Mutating a minibinder against a bacterial Fido domain

The target was a bacterial protein containing a Fido domain, and the sequence used may represent just one domain of it. The binder was a helical minibinder of 93 residues.

Target sequence: MLDIHQRQIQRFGGTNGVRDEGLLDSALAQPQATFGGELLHPTIGEQAAAYLYHLAMNHPFIDGNKRTAFAVMLTFLNLNSYTVNLSQEQAYNLVIRVVQREISKEELSVFLELHLQRK

Starting binder: DDFFFEFARYHQEASEKVKKEFFPDMGDLGEAINLIIRLLYIVMALAEDDEADEDDVREVVGETLSKYSSDESKINKAVNAFVELFNFARENR

Predicted complex (target, then binder):
Amino acid sequence: MLDIHQRQIQRFGGTNGVRDEGLLDSALAQPQATFGGELLHPTIGEQAAAYLYHLAMNHPFIDGNKRTAFAVMLTFLNLNSYTVNLSQEQAYNLVIRVVQREISKEELSVFLELHLQRK
Amino acid sequence: DDFFFEFARYHQEASEKVKKEFFPDMGDLGEAINLIIRLLYIVMALAEDDEADEDDVREVVGETLSKYSSDESKINKAVNAFVELFNFARENR
Repeated sequence: MLDIHQRQIQRFGGTNGVRDEGLLDSALAQPQATFGGELLHPTIGEQAAAYLYHLAMNHPFIDGNKRTAFAVMLTFLNLNSYTVNLSQEQAYNLVIRVVQREISKEELSVFLELHLQRK
Repeated sequence: DDFFFEFARYHQEASEKVKKEFFPDMGDLGEAINLIIRLLYIVMALAEDDEADEDDVREVVGETLSKYSSDESKINKAVNAFVELFNFARENR
């Protein structure tokens, strides 16, 4: 029996193959990346911003990429005992600004820090 | 496009099941996060595949989680939450 990865490649053809998996792997590595043994994103807000920014910009999915990028960022926060104090409209507008390159990763980090709440 | 937080709730429920059942100690949090997020993305990719169904989700998530525990009750609890995420994502494409 082919493994699940091989079946996914066969089912998706060239659209979701190794290249898409490589882009996903790269995006997921950014928040925990280190240099010289130190985190590049030392705070929870910086790591959350890295998740949202890289997943929203890399487009590993055809549909629902924005919702998925936000949900993954929020999942990361919740697993670290945080959430965000944002309305649904604010969350949508934030992700749109990221995708449209109207906010930098650094500015996104500052914004998230201001809205973090301990869970 | 208005349902960011409702959509996120399904992700969180699946994620919390994996953390609760497989990674109860905070010392494994980095590994847990990487596993959970990868599972979330695989399940979302299956939800976009018209030929995928619940059995594909059960197989992928179950096989992955079996590497961390042989306890079928724990595996099934987590698998069921990912199936609910899959169904919600499929219905709201």

The site was mostly helical. The binder's first helix lay along the target's Lys66 to Leu79, reaching Gln88 to Val95. Its second helix met target Leu24, Leu28, Tyr51 and the loop around Phe61, while acidic binder residues faced target Arg7 and Arg11.

All structures and binding changes here were computed by a model, and none was measured. Each trial mutated the template, meaning the best design so far.

Trial 1 combined Arg38Phe and Tyr41Glu. Binder Arg38 had formed a salt bridge with target Asp25, and Tyr41 had nestled among target Leu24, Leu55, Pro60, Phe61 and Thr68. The predicted result was a large loss of binding. The binder shifted, Phe38 found no lasting contact, and Glu41 met target Val18 and Phe61. Breaking an ion pair and putting charge into a hydrophobic pocket could both be costly, but the trial did not separate them.

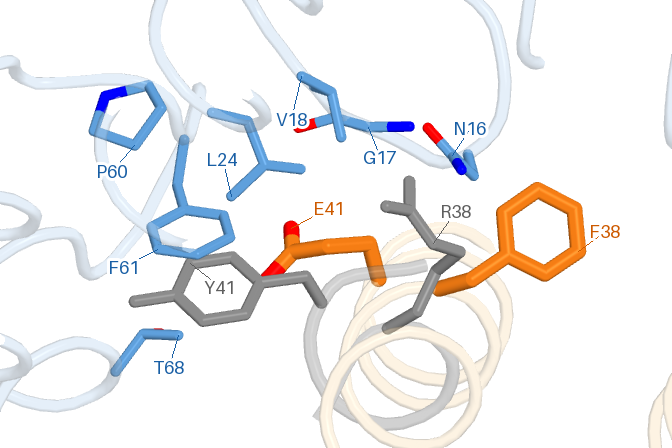
Tyr41Glu and Arg38Phe, with old side chains in gray, new ones in orange, and target residues, including Val18, Leu24 and Phe61, in blue. Each close-up shows one of several predicted models, with close polar atoms joined by dashes; a bond that most other predictions lack is treated as absent in the text.

Trial 2 made Glu63Leu, at a binder position with no persistent target contact. This was expected to leave the complex about as strong. Leucine also stayed clear of the target, so its hydrophobic surface presumably had nothing to bury against.

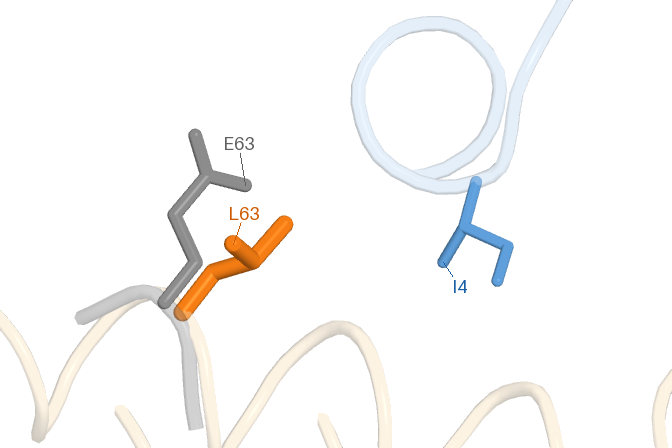
Glu63Leu, shown with target Ile4.

Trial 3 paired Phe4Met with Lys19Glu. Binder Phe4 had rested against target Lys66, Arg67, Phe70, Ala91, Tyr92 and Val95, and Lys19 against Leu79. Predicted binding moved neither up nor down. Methionine kept those partners except Lys66, and glutamate still touched Leu79. A flexible hydrophobic chain apparently could stand in for the ring.

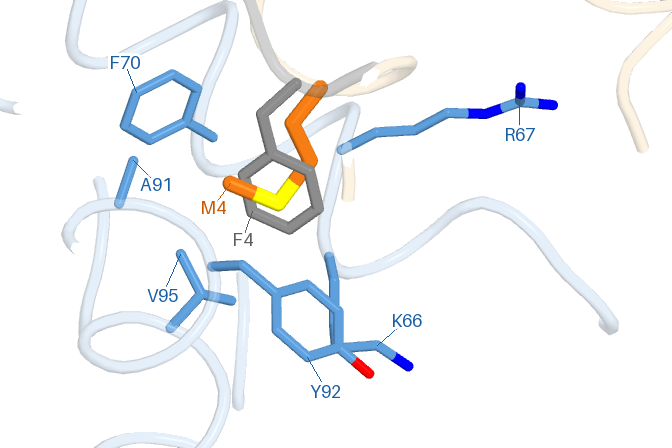
Phe4Met beside target Lys66, Arg67, Phe70, Ala91, Tyr92 and Val95.

Trial 4 introduced Ser15Val and Ala45Trp. Binder Ser15 had only grazed target Thr75 and Leu79, as Ala45 had Phe12 and Phe61. Modelled affinity declined from the template. Valine settled against Thr75 and Leu79, and tryptophan spread over target Ile4, Arg7, Gln8, Arg11 and Phe12, but binder Gln12 and Ile36 lost packing. The added bulk of either residue may have disturbed the fit despite the new contacts.

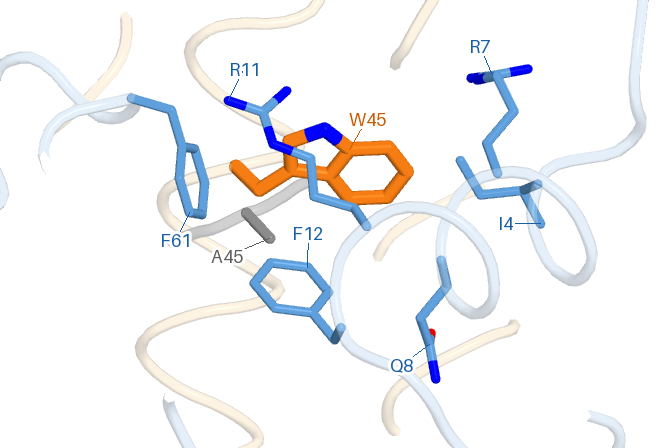
Ala45Trp with target Ile4, Arg7, Gln8, Arg11, Phe12 and Phe61.

Trial 5 made Ile36Gln, replacing a side chain that had leaned on target Leu79. The binding prediction was essentially no change. Glutamine hardly reached Leu79, and binder Ile33 also let go of it, while binder His11 gained a hydrogen bond to target Thr75. The lost packing was probably minor or offset.

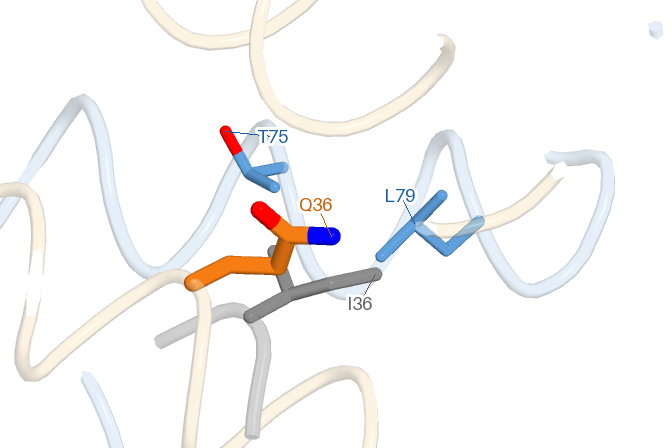
Ile36Gln near target Thr75 and Leu79.

Trial 6 made Phe5Tyr. The binder's phenylalanine had contacted target Phe70, Leu74, Val84, Leu86, Gln88 and Ala91. The complex was expected to hold about as well as before. Tyrosine retained Phe70, Leu74 and Gln88 and formed a hydrogen bond to the Leu86 backbone, which may have made up for the reduced packing.

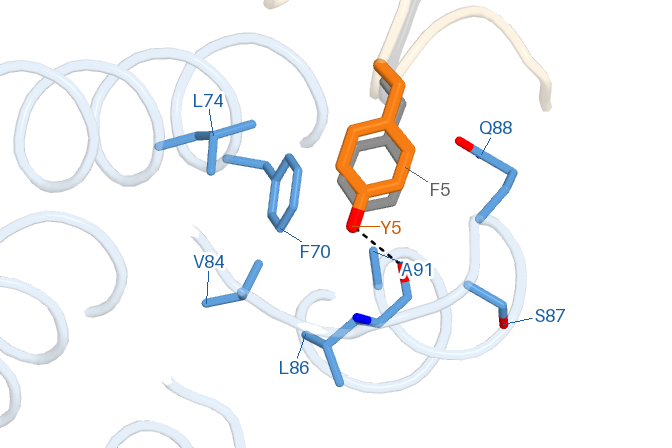
Phe5Tyr among target Phe70, Leu74, Leu86 and Gln88.

Trial 7 made His11Arg, where the binder's histidine had sat against target Ala71. Predicted binding stayed level. Arginine added packing with target Leu74 and hydrogen bonds to Thr75 and Asn78, but the binder moved, and its Phe4 left target Lys66, Arg67 and Tyr92. Gains in one place seemed to be paid for in another.

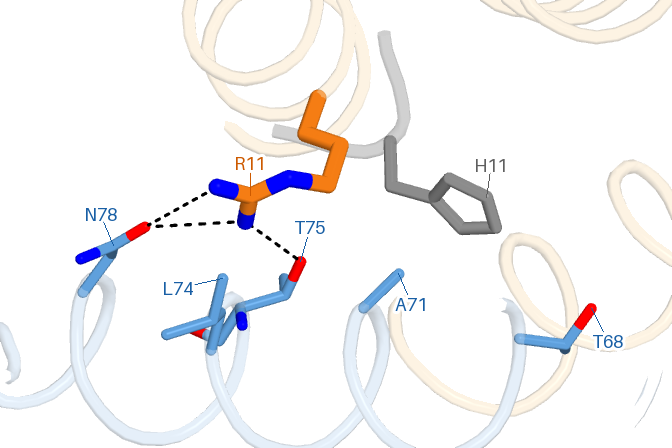
His11Arg with target Ala71, Leu74, Thr75 and Asn78.

Trial 8 combined Ile37Glu and Asp56Glu. Binder Ile37 had fitted against target Leu28, Tyr51 and Val72, and Asp56 had formed salt bridges with Arg7 and Arg11. Computed affinity fell below that of the template. Glu37 lost Tyr51, Glu56 kept only Arg11, and binder Gln12 lost its hydrogen bond to target Asn78. Stripping water from a carboxylate in a hydrophobic patch was a plausible cost, though neither mutation was tested alone.

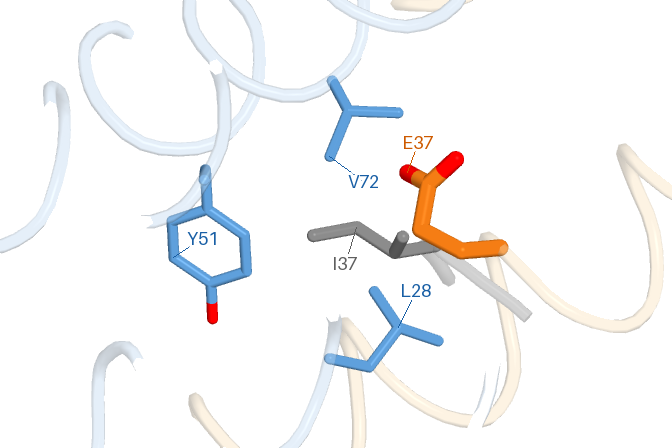
Ile37Glu facing target Leu28, Tyr51 and Val72.

Trial 9 neutralized acidic binder residues with Asp2Asn and Glu59Gln. The backbone of Asp2 had formed a hydrogen bond to target Gln88, and Glu59 had paired with Arg7. The model called this neither a gain nor a loss. The salt bridge vanished, and the backbone of binder Phe4 took over the bond to Gln88. The Arg7 pairing probably contributed little, as is common for ion pairs exposed to water.

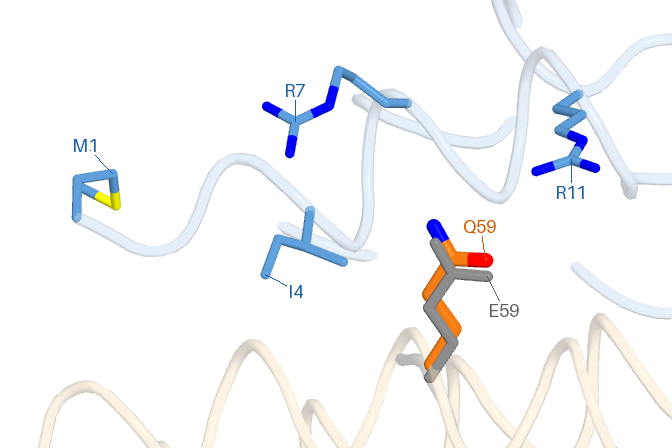
Glu59Gln with target Met1, Ile4, Arg7 and Arg11.

Trial 10 made Glu51Pro in a binder loop, where the backbone had formed a hydrogen bond with target Arg11. The complex was expected to be neither stronger nor weaker. Proline made no stable target contact, which suggested that the bond was dispensable.

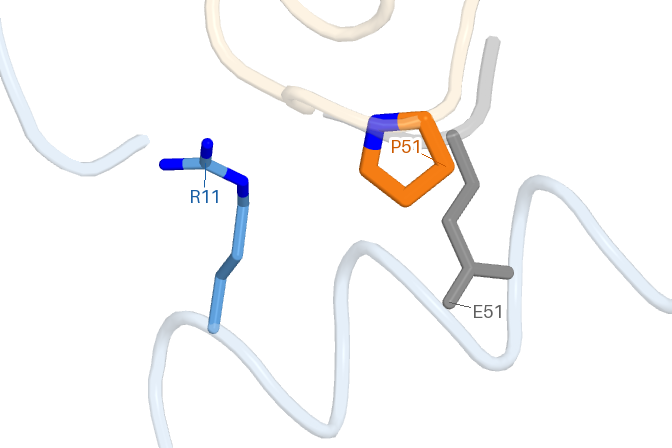
Glu51Pro near target Arg11.

Trial 11 made Glu48Ala, shortening a side chain that had lain against target Phe61. Modelled binding showed no clear movement. Alanine merely brushed target Asp63, and elsewhere binder His11 gained a hydrogen bond to target Thr75 as Ile33 and Ile36 slipped off Leu79. The Phe61 contact appeared replaceable.

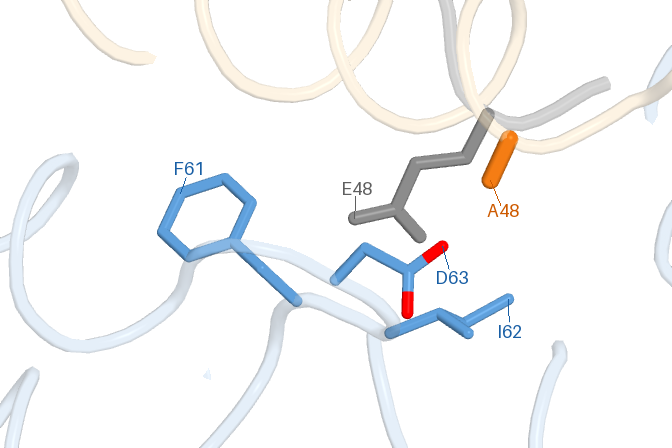
Glu48Ala beside target Phe61, Ile62 and Asp63.

Trial 12 paired Asp1Thr with His11Gln. Binder Asp1 had scarcely touched target Tyr92, while His11 had packed against Ala71. Predicted affinity dropped relative to the template. Thr1 only grazed target Gln88, Gln11 only grazed Ala71, Val72 and Thr75, and binder Ile36 lost target Leu79. Histidine and arginine had both maintained the Ala71 packing, so its loss may have mattered, although Asp1Thr could have contributed.

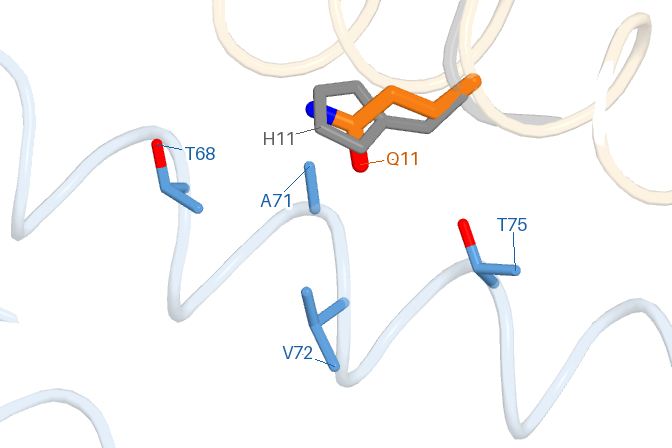
His11Gln with target Thr68, Ala71, Val72 and Thr75.

Trial 13 made Ser15Ala, at the serine that had lightly touched target Thr75 and Leu79. The predicted result was a gain, and this design became the template. Alanine packed against Leu79. Binder Lys19 gained a hydrogen bond to the Leu79 backbone, and Gln12 exchanged its hydrogen bond to target Asn78 for packing on Thr75. Small, nonpolar and helix-favoring, alanine probably let the helices sit snugly, which the branched valine of trial 4 may not have allowed.

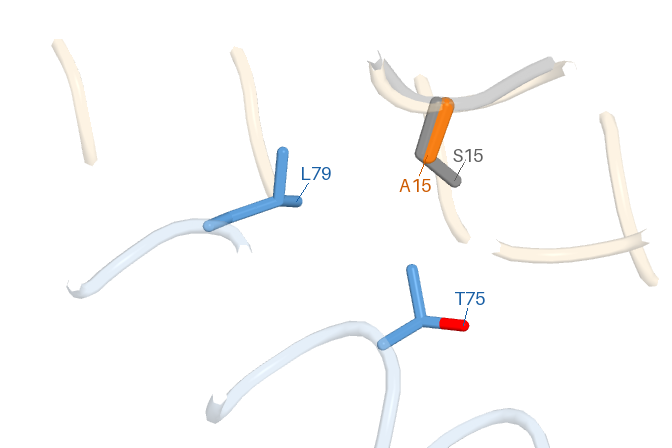
Ser15Ala facing target Thr75 and Leu79.

Trial 14 added Asn34Lys to the new template. The asparagine had made only glancing contact with target Leu28, Gln32 and Tyr51. The complex was expected to keep roughly the same strength. Lysine found no regular partner, and there had apparently been little to lose.

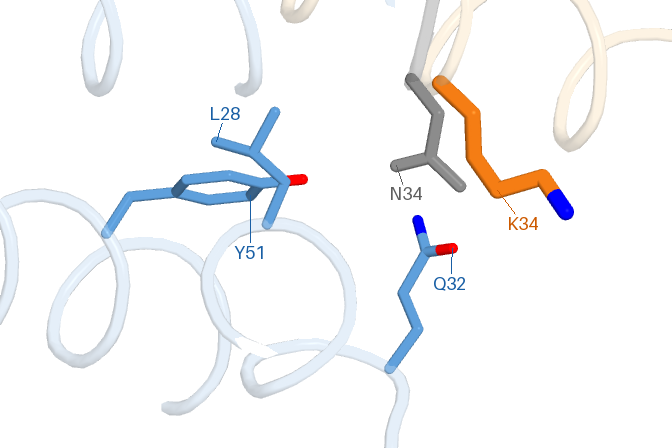
Asn34Lys near target Leu28, Gln32 and Tyr51.

Trial 15 made Phe5Leu, removing the ring that had contacted target Phe70, Leu74, Val84, Leu86, Gln88 and Ala91. Predicted binding went up, and the mutation joined Ser15Ala in the template. Leucine packed against target Phe70, Ser87 and Gln88. Farther away, binder Met44 met target Ile62, and Glu48 formed a hydrogen bond to the Gly64 backbone, despite nearing the like-charged Asp63. Since tyrosine had brought no gain, a smaller side chain may have seated the binder better, though the local contacts alone did not explain the result.

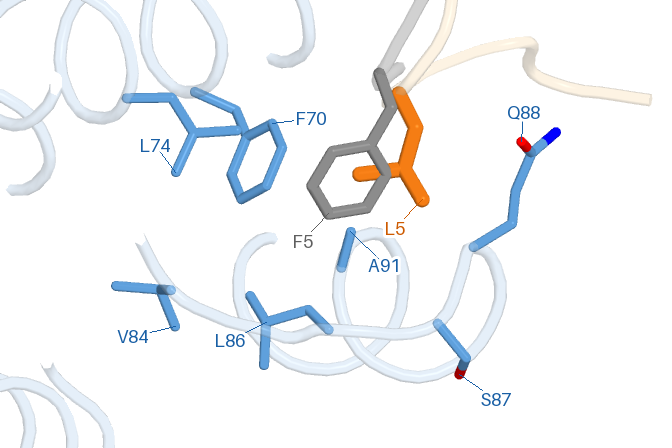
Phe5Leu among target Phe70, Leu74, Ser87 and Gln88.

Trial 16 combined Gln12Ile and Ala52Lys. Binder Gln12 had rested on target Thr75 and Asn78, and Ala52 had hardly touched Arg11. Modelled affinity improved on the template, and both mutations were carried forward. Isoleucine kept glutamine's partners and added target Leu74, while Lys52 remained marginal. Binder Asp49 and Asp56 lost salt bridges to target Arg11 and Arg7, respectively. Hydrophobic packing by Ile12 was the likelier source of the gain, but it was never isolated.

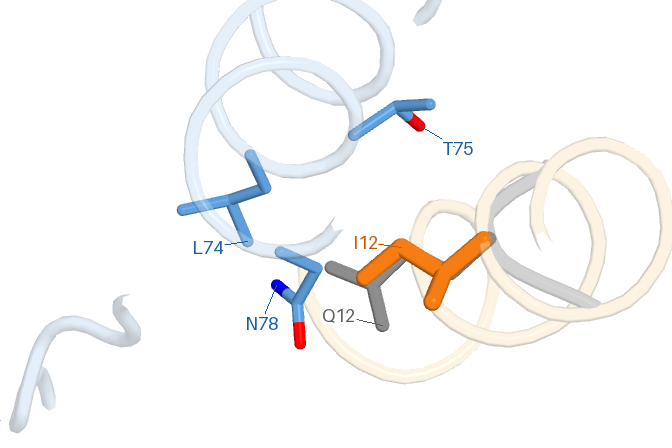
Gln12Ile against target Leu74, Thr75 and Asn78.

Trial 17 made Ala45Gln. In this template the alanine had lain against target Gly17 and Val18. The prediction was no appreciable change in binding. Glutamine packed on target Val18 and Arg19 and formed hydrogen bonds to the backbones of Arg19 and Phe61, but binder Tyr41 lost target Ile62 and Glu48 lost its bond to Gly64. As with tryptophan earlier, a larger residue here added contacts without an evident net benefit.

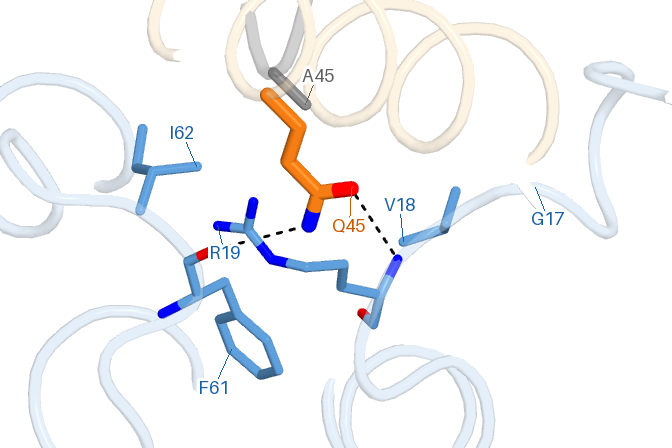
Ala45Gln with target Gly17, Val18, Arg19 and Phe61.

Trial 18 made Leu29Asp, where the binder's leucine had just skimmed target Asn80. The complex was expected to remain much as it was. Aspartate made no sustained contact, and binder Glu16 lost its packing on target Leu79. Position 29 probably lay too far out for its charge to matter.

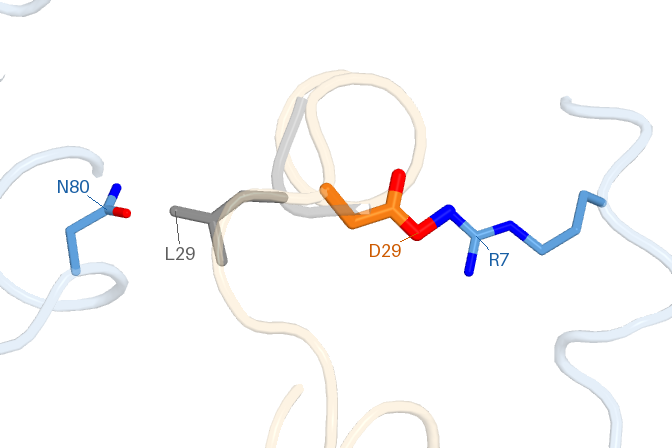
Leu29Asp, shown with target Arg7 and Asn80.

The best design overall came from trial 16 and carried Phe5Leu, Gln12Ile, Ser15Ala and Ala52Lys. It was predicted to bind far better than the start, and its interface was modelled with confidence.

Final binder: DDFFLEFARYHIEAAEKVKKEFFPDMGDLGEAINLIIRLLYIVMALAEDDEKDEDDVREVVGETLSKYSSDESKINKAVNAFVELFNFARENR

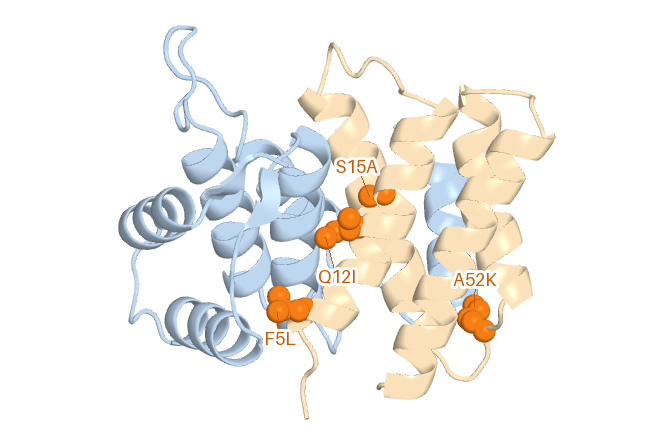
The final complex, with the target in pale blue, the binder in pale orange and side chains that differ from the start as orange spheres.

The predictions favored a close, largely nonpolar fit along the binder's first helix. That meant phenylalanine or methionine at position 4 against target Phe70 and Tyr92, leucine in preference to an aromatic ring at position 5, and a small alanine at position 15 against target Leu79. Isoleucine at position 12, beside target Leu74, probably helped, and position 11 seemed to need a residue that maintained packing on target Ala71, such as histidine or arginine.

On the second helix, the predictions favored keeping hydrophobic Ile37 against target Leu28, Tyr51 and Val72, aromatic Tyr41 in the pocket by target Leu24 and Phe61, and positive Arg38 opposite target Asp25. Changes to avoid were glutamate at 37 or 41, the combined bulk of Val15 and Trp45, and Gln11 with Thr1, although all this evidence came from paired mutations. Salt bridges to target Arg7 and Arg11 appeared expendable, and added hydrogen bonds brought no predicted gain when packing was lost in exchange.